Engineer: The target is the DUF6817 domain-containing protein. Here are the two sequences.

Target: MIEQNHLDLLLDLNTDENPHSGGDLLDHLRGTHDFLQDWGNDQAVCLGGLFHSIYGTQSYKTQSASLEDRQRIREVIGERAERLAFLFSVSIRSGFFEGIEKEKATVWDRIHEENIPVTQADLRDLIEMEVANYLEFMPRTHFTIEELDEFEAKVERGKPLLSPLAYESIKLGIRSKRITIAS
Starting binder, the first incumbent: RNESLEGLSDEELLAKLLRILVKILAMELEFQEELKKDGGELSAFFRDNFFGSDDPDDAFFAWLRFRRAR

Modelled complex:
């Protein structure tokens, strides 16, 4: 469930957002949260999705929140949700799918330039979040067939760690996008 | 994994998946209508900007900035 204090924090941390485009970003973040909730994930994973880019992205250098804000964010969304949002924001997300069968998986923190050890539970949650992120984003943007092929391969590698509804949902989303591109 | 779905019948799970499908299709149709209105500038933007990144949020934020500038 998204509570008002979650939205207040998210909007406060995104103060550089253009008011015209700020609604589109918030819609994306809420949609990501809502997919995760629809798939039966606990609140920590859903809030991780809501905050999944709060510390920036791989290619986008401007951060909505600084690393000094981590304790403030933890107090609002909880330790687990903040850990997931942090790992998701600072990492190379294709790496989540590459760590699936590794006994000692890590996530590369591009900000502190270090490998962070992660558990299989971390990977399950991060992969679930990435699939929700793609499902909310993909219908709204242009994709090539090659890009869809690459992402579908990652989804199939991640299938053992995905919830059943997440897997079926993203397969439908990819199929729908292929049909639209072909038309 | 999360066990919050274990109490749902097959019919209830199917209903959730169909609702998700309808939502996805609605978003796709809205995007296709937007492409038609933009007269090809969105297509040029997507062609010239790095879709296929491992980080879909980068493409999304780039698109938001493109819309804001227009």

Analyst: Every structure and every effect on binding here is computed, not measured; the effects are inferred from how a structure prediction model rates the interface.

Engineer: The first variant has one substitution, I20V, in the binder's helix 2. How does it fare?

Analyst: It is about level with the incumbent by the score, so I20 stays. I20 packs against F35 and S169 of the target, and V20 keeps both contacts. Valine is slightly smaller but just as greasy, which probably explains the tie.

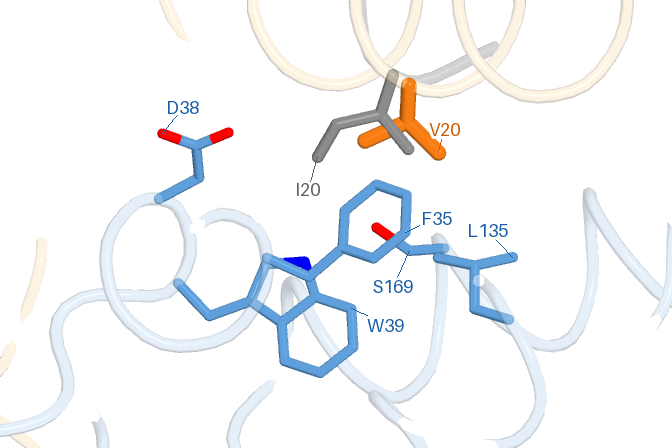
Close-up of I20V, with the old side chain gray, the new one orange, and the target's F35, D38, W39, L135 and S169 blue. Throughout, dashed lines are the polar contacts of just the one model drawn; the text counts only contacts that most of the models share.

Engineer: Next, a variant with two substitutions: L25E in helix 2 and D55G in the loop before helix 4.

Analyst: No real change in affinity is expected, and the incumbent stays. L25 only grazes the target's S176, and E25 does the same. D55 forms a salt bridge with the target's R93, which G55, having no side chain, cannot make. The tie suggests that this salt bridge adds little, though the paired substitution could be masking a loss.

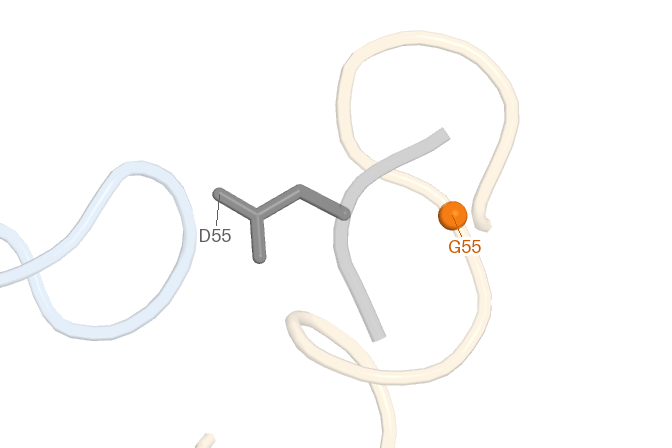
Close-up of D55G, with the old binder laid onto the new pose; no target residue is close enough to be drawn.

Engineer: Now I20R, again in helix 2, together with D54Y in the loop.

Analyst: This variant is far inferior by the score, and neither substitution is kept. The model finds no dependable placement for it, so the new contacts can't be read. In the incumbent, I20 sits against the target's F35 and S169, while D54 lies only loosely near S94, Y134 and K154. Placing a charged arginine where a greasy side chain meets F35 is a plausible cause, but D54Y may share the blame.

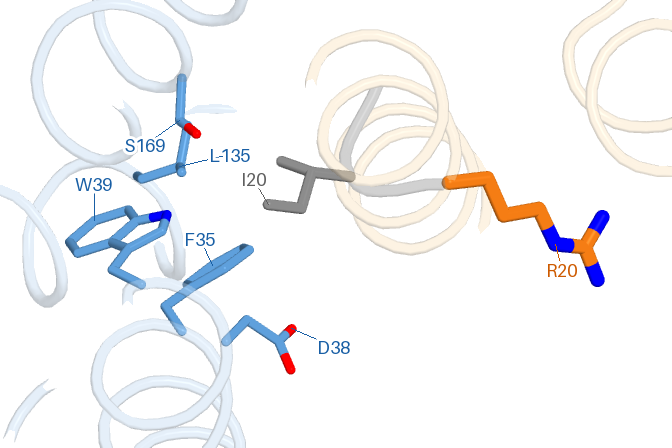
Close-up of I20R, with the target's F35, D38, W39, L135 and S169.

Engineer: What about D55E alone, in the loop?

Analyst: It comes out even with the incumbent, which is retained. E55 still contacts the target's R93 and keeps the salt bridge. The negative charge is the same and the side chain only a little longer, so a similar score is unsurprising.

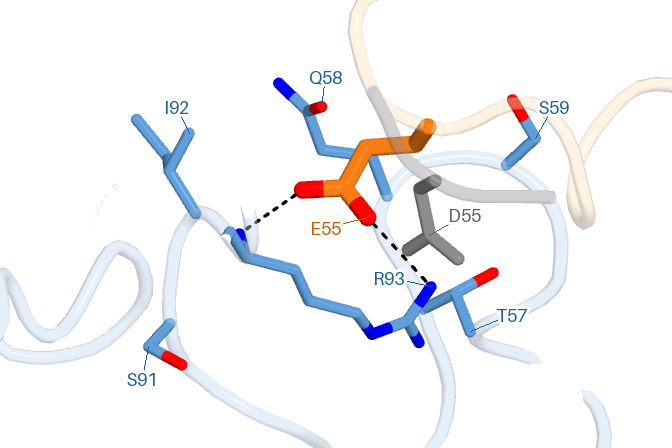
Close-up of D55E, with the target's T57, Q58, S59, S91, I92 and R93.

Engineer: The next variant pairs K16Y in helix 2 with P56K at the start of helix 4.

Analyst: It is superior by the score, and both substitutions go into the new incumbent. K16 only packs on the target's L165. Y16 keeps that contact, adds packing on D38 and W39, and hydrogen-bonds to both. P56 packs on the target's Y134 and F137; K56 stays on F137, reaches F143 and E147, forms a salt bridge with E147, and hydrogen-bonds to the backbone of H142. Lysine's positive charge suits acidic E147, and tyrosine offers both an aromatic ring and a polar group. The pair can't be separated, so neither gets sole credit.

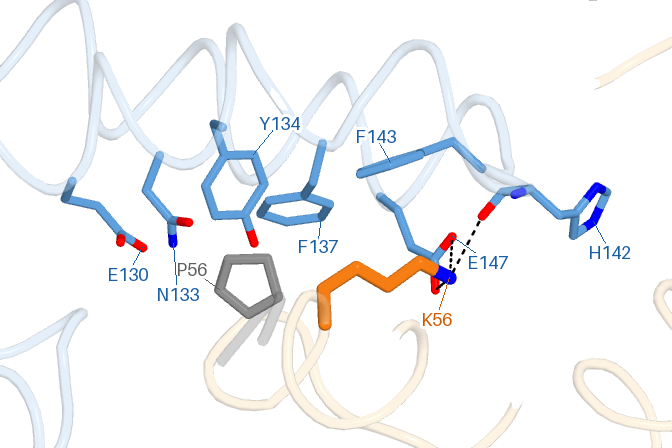
Close-up of P56K, with the target's E130, N133, Y134, F137, H142, F143 and E147.

Engineer: On that new incumbent, take L21Q and F31L, both in helix 2.

Analyst: The variant is expected to reduce affinity sharply, and the incumbent stands. Its pose is unreliable, so only the old contacts can guide us. L21 packs on the target's L172, and F31 covers R140, T141 and H142. Glutamine is polar where leucine meets leucine, and F31L gives up an aromatic ring. Either could hurt, and the result doesn't say which does.

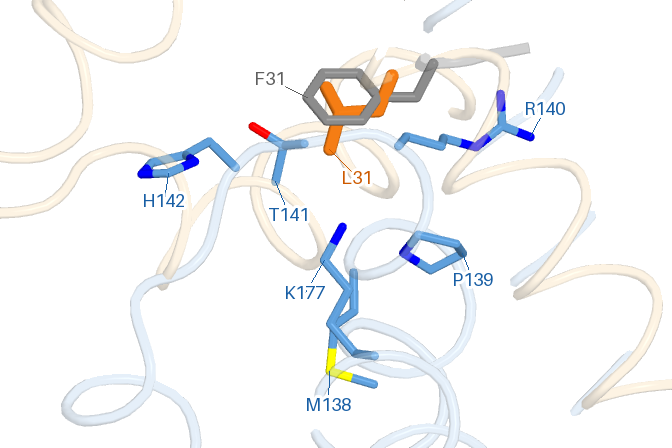
Close-up of F31L, with the variant laid onto the earlier design's pose and the target's M138, P139, R140, T141, H142 and K177.

Engineer: And F31I in helix 2 with F60I in helix 4?

Analyst: Far inferior by the score; the incumbent keeps both phenylalanines. Again, the model offers no trustworthy pose. F31 packs on the target's R140, T141 and H142, while F60 packs on F137 and R140. Isoleucine is greasy but not aromatic, so losing two rings at once may be the problem. How much each loss matters remains open.

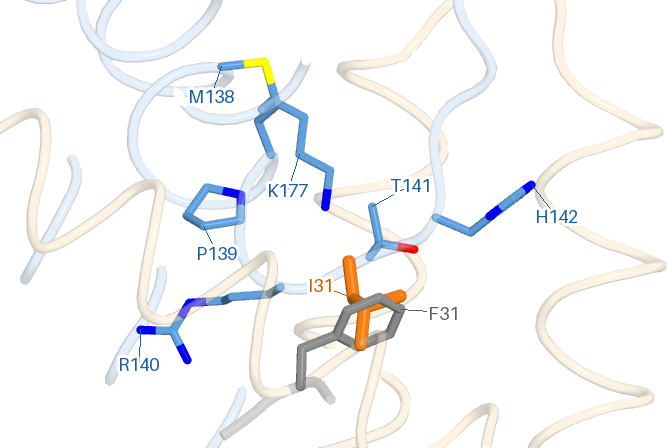
Close-up of F31I, with the variant laid onto the earlier design's pose and the target's M138, P139, R140, T141, H142 and K177.

Engineer: Next is a single substitution in helix 4, D57W.

Analyst: A large loss of affinity is predicted, so D57 remains. D57 forms a salt bridge with the target's R93, hydrogen-bonds to N133 and packs on F137. Tryptophan is bulky and uncharged, so it can't replace that salt bridge, which likely contributes to the drop. The variant's own contacts are too uncertain to interpret.

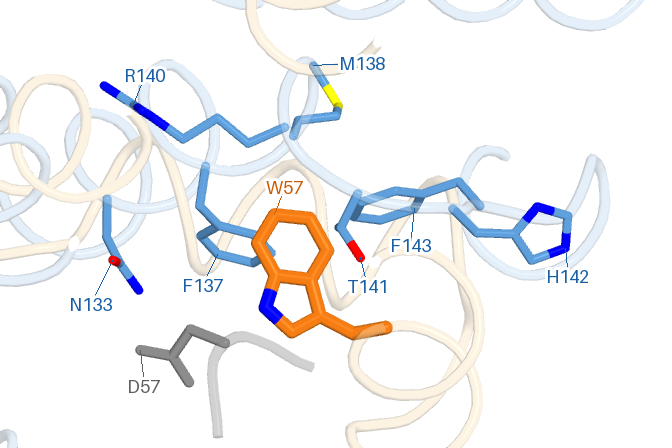
Close-up of D57W, with the variant laid onto the earlier design's pose and the target's N133, F137, M138, R140, T141, H142 and F143.

Engineer: At the same position, what does D57E do?

Analyst: It is expected to enhance affinity, and E57 joins the incumbent. It keeps the salt bridge with the target's R93, the hydrogen bond to N133 and the packing on F137, and adds hydrogen bonds to H28 and H52. The longer acidic side chain probably reaches more polar partners without giving up its charge. A few contacts elsewhere disappear, including that of the binder's R68 with N18, yet the overall prediction improves.

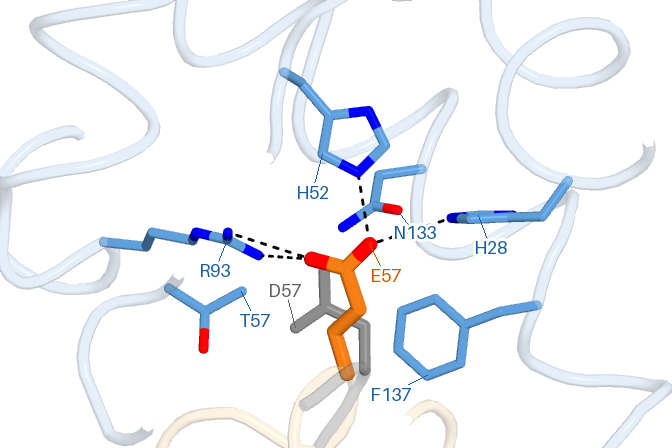
Close-up of D57E, with the target's H28, H52, T57, R93, N133 and F137.

Engineer: Now F31N in helix 2 with D54E in the loop.

Analyst: This one is far inferior by the score, and neither substitution is adopted. No reliable pose emerges. F31 packs on the target's R140, T141 and H142, whereas D54 has no steady contact to lose. That points towards F31N, since asparagine is small and polar, but the pairing prevents a firm verdict.

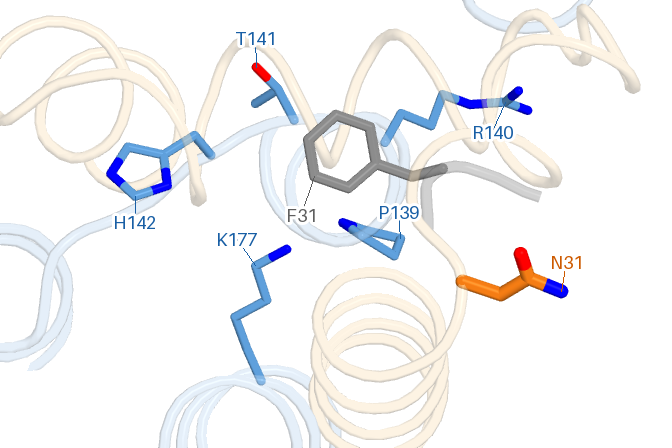
Close-up of F31N, with the variant laid onto the earlier design's pose and the target's P139, R140, T141, H142 and K177.

Engineer: How about F61Y, a single substitution in helix 4?

Analyst: The prediction barely moves, and F61 stays. F61 packs on the target's L25, H28, S53 and T57. Y61 keeps all four contacts and adds a hydrogen bond to S53. The ring is preserved, which fits a tie; the contacts don't explain why the extra bond brings no gain.

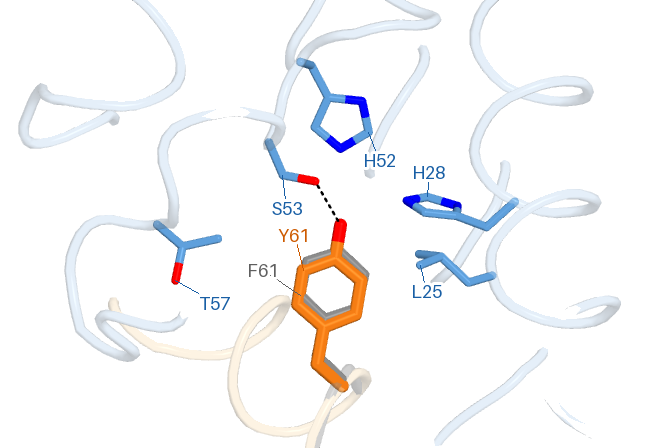
Close-up of F61Y, with the target's L25, H28, H52, S53 and T57.

Engineer: Moving to helix 1, what follows from L5P?

Analyst: It is on a par with the incumbent by the score, so L5 is kept. L5 packs on the target's P164 and L165; P5 gives those up and packs on G40 instead. This edge contact seems replaceable, at least in the predictions.

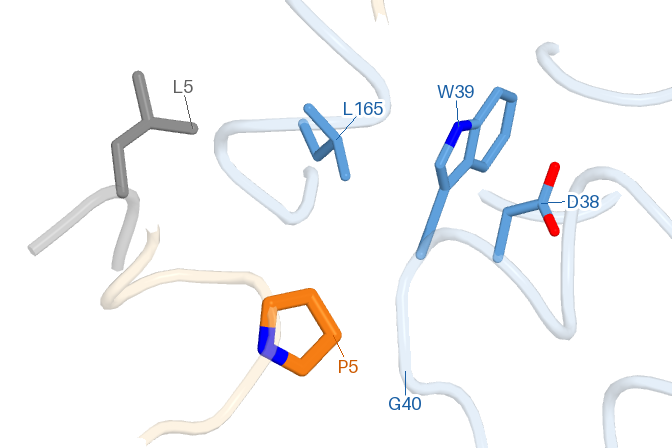
Close-up of L5P, with the old binder laid onto the new pose and the target's D38, W39, G40 and L165.

Engineer: The next variant changes two helix 4 arginines: R65E and R68A.

Analyst: Affinity is expected to stay much the same, and both arginines remain. R65 packs on the target's Y60. E65 does too and hydrogen-bonds to S21, but it brings a negative charge close to E17. R68 packs on S21, and A68 touches H20 and S21. The new hydrogen bond may offset the unfavorable charge pairing.

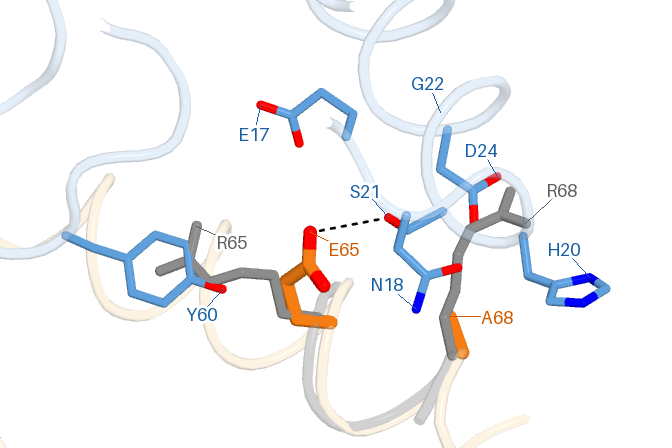
Close-up of R68A and R65E, with the target's E17, N18, H20, S21, G22, D24 and Y60.

Engineer: Then D55R in the loop, together with D58A in helix 4.

Analyst: The variant is inferior by the score, and the incumbent holds. D55 only brushes the target's Q58, S59 and R93, and R55 hydrogen-bonds to S59. D58 hydrogen-bonds to T57 and S59, and to the backbones of S59 and Y60; A58 merely grazes S59 and Y60. Alanine has no polar side chain to make those bonds, a likely contributor, although D55R also sets a positive charge near R93.

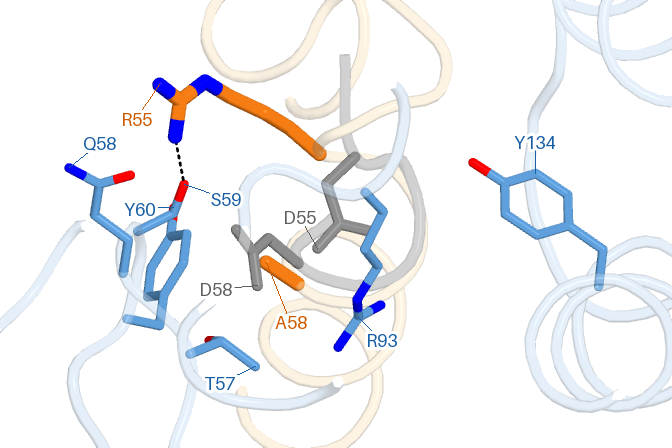
Close-up of D58A and D55R, with the target's T57, Q58, S59, Y60, R93 and Y134.

Engineer: Consider K23I in helix 2 with F60Q in helix 4.

Analyst: It is expected to reduce affinity, so neither is carried forward. K23 packs on the target's F35, and I23 has no steady contact. F60 packs on H28, F137, R140 and T141; Q60 keeps the first two and hydrogen-bonds to R140. Swapping a greasy ring for a polar chain may weaken the packing, but the lost K23 contact could matter too.

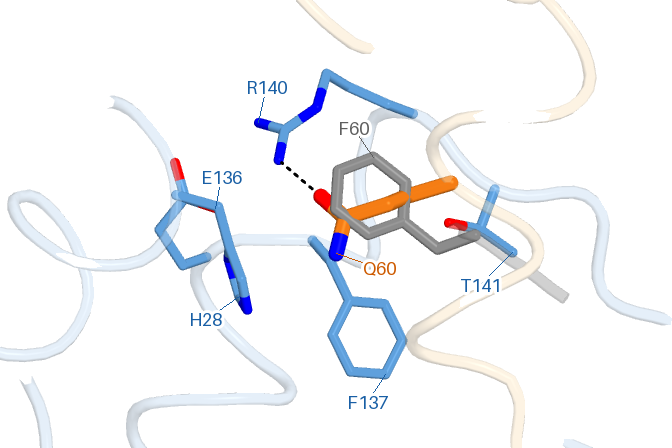
Close-up of F60Q, with the target's H28, E136, F137, R140 and T141.

Engineer: What about L13R in helix 2 with W63Y in helix 4?

Analyst: Superior by the score: both enter the new incumbent. L13 barely meets the target's L165, while R13 packs on L165 and E168 and forms a salt bridge with E168. W63 lies at the fringe near R140, and Y63 stays marginal, near R140 and T141. The opposite charges of R13 and E168 offer the clearest explanation, but W63Y hasn't been tested apart.

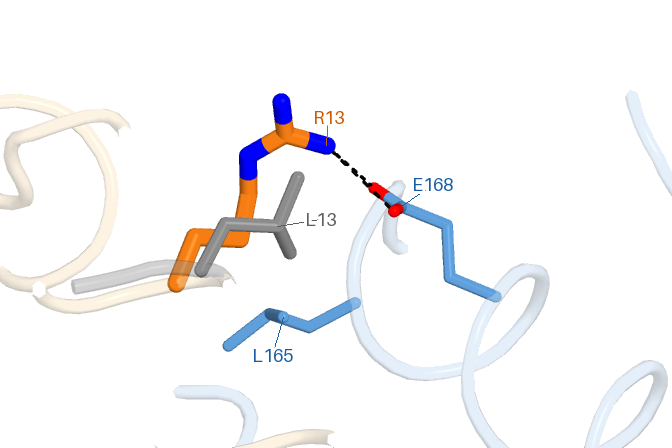
Close-up of L13R, with the target's L165 and E168.

Engineer: On this incumbent, E28A in helix 2 comes with D55E in the loop.

Analyst: The predicted loss is large, and both old residues stay. The pose can't be trusted. E28 packs on the target's P139 and K177, and D55 forms a salt bridge with R93. D55E alone makes no difference in the starting design, so suspicion falls on E28A, which removes a negative charge beside K177. That remains an inference across different backgrounds.

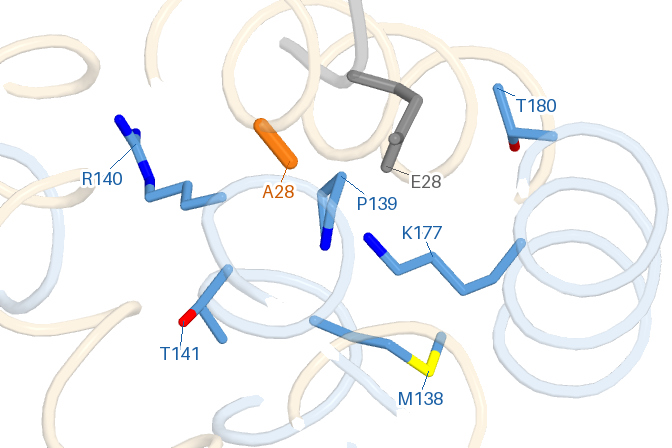
Close-up of E28A, with the variant laid onto the earlier design's pose and the target's M138, P139, R140, T141, K177 and T180.

Engineer: And F61Y once more, now on the current incumbent?

Analyst: Again a tie, and F61 remains. Y61 keeps the packing on the target's L25, H28, S53 and T57 and hydrogen-bonds to H52 and S53. As before, the retained ring fits the unchanged score, and the added polar contacts earn no visible benefit.

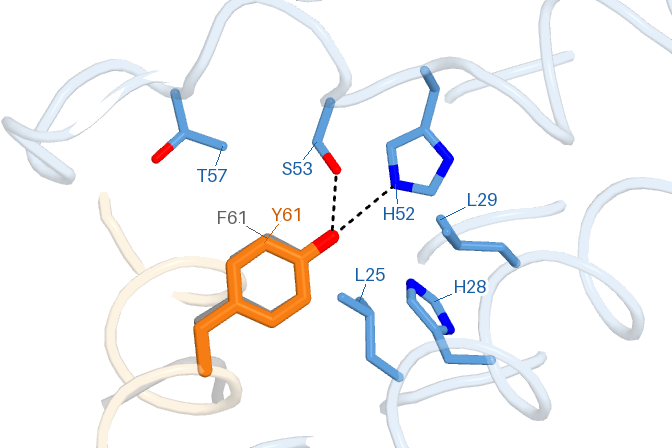
Close-up of F61Y, with the target's L25, H28, L29, H52, S53 and T57.

Engineer: So which design stands best overall, and what sets it apart?

Analyst: The best is the incumbent carrying L13R, K16Y, P56K, D57E and W63Y, predicted to be far better than the start.

Best design: RNESLEGLSDEERLAYLLRILVKILAMELEFQEELKKDGGELSAFFRDNFFGSDDKEDAFFAYLRFRRAR

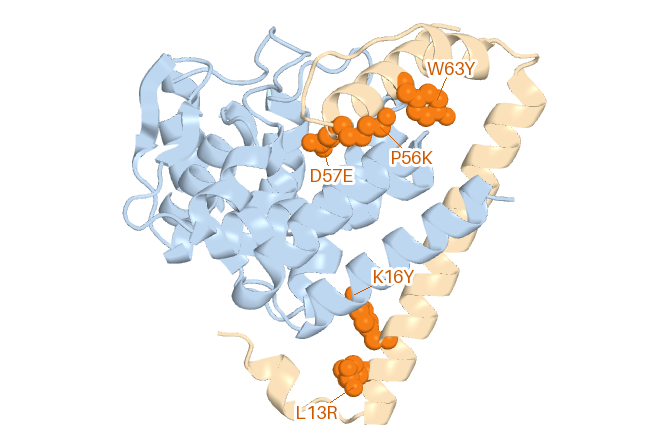
The whole complex, with the target pale blue, the binder pale orange, and the side chains that differ from the start as orange spheres.

Engineer: What does this target want from a binder?

Analyst: The predictions favor a greasy core edged with well-matched charges. In helix 2, position 20 tolerates valine in place of isoleucine against the target's F35; arginine there coincides with a collapse, though D54Y came with it. Keep F31 over R140, T141 and H142: leucine, isoleucine and asparagine all appear in variants that fail badly, though always beside another substitution. Aromatic residues also look wise at 60 and 61, with tyrosine as good as phenylalanine at 61.

For charge, position 57 has the clearest evidence: an acid facing R93, with glutamate predicted better than aspartate and tryptophan much worse. Lysine at 56 facing E147, tyrosine at 16 by D38 and W39, and arginine at 13 facing E168 all look favorable, but each arrived in a pair. Keeping E28 near K177 and D58 near T57 and S59 is prudent for the same reason.

Positions 5 and 55 look more forgiving: proline is tolerated at 5, and glutamate at 55 in the starting design. Above all, avoid removing aromatic rings from the core, or putting a bulky neutral side chain where an acid meets R93.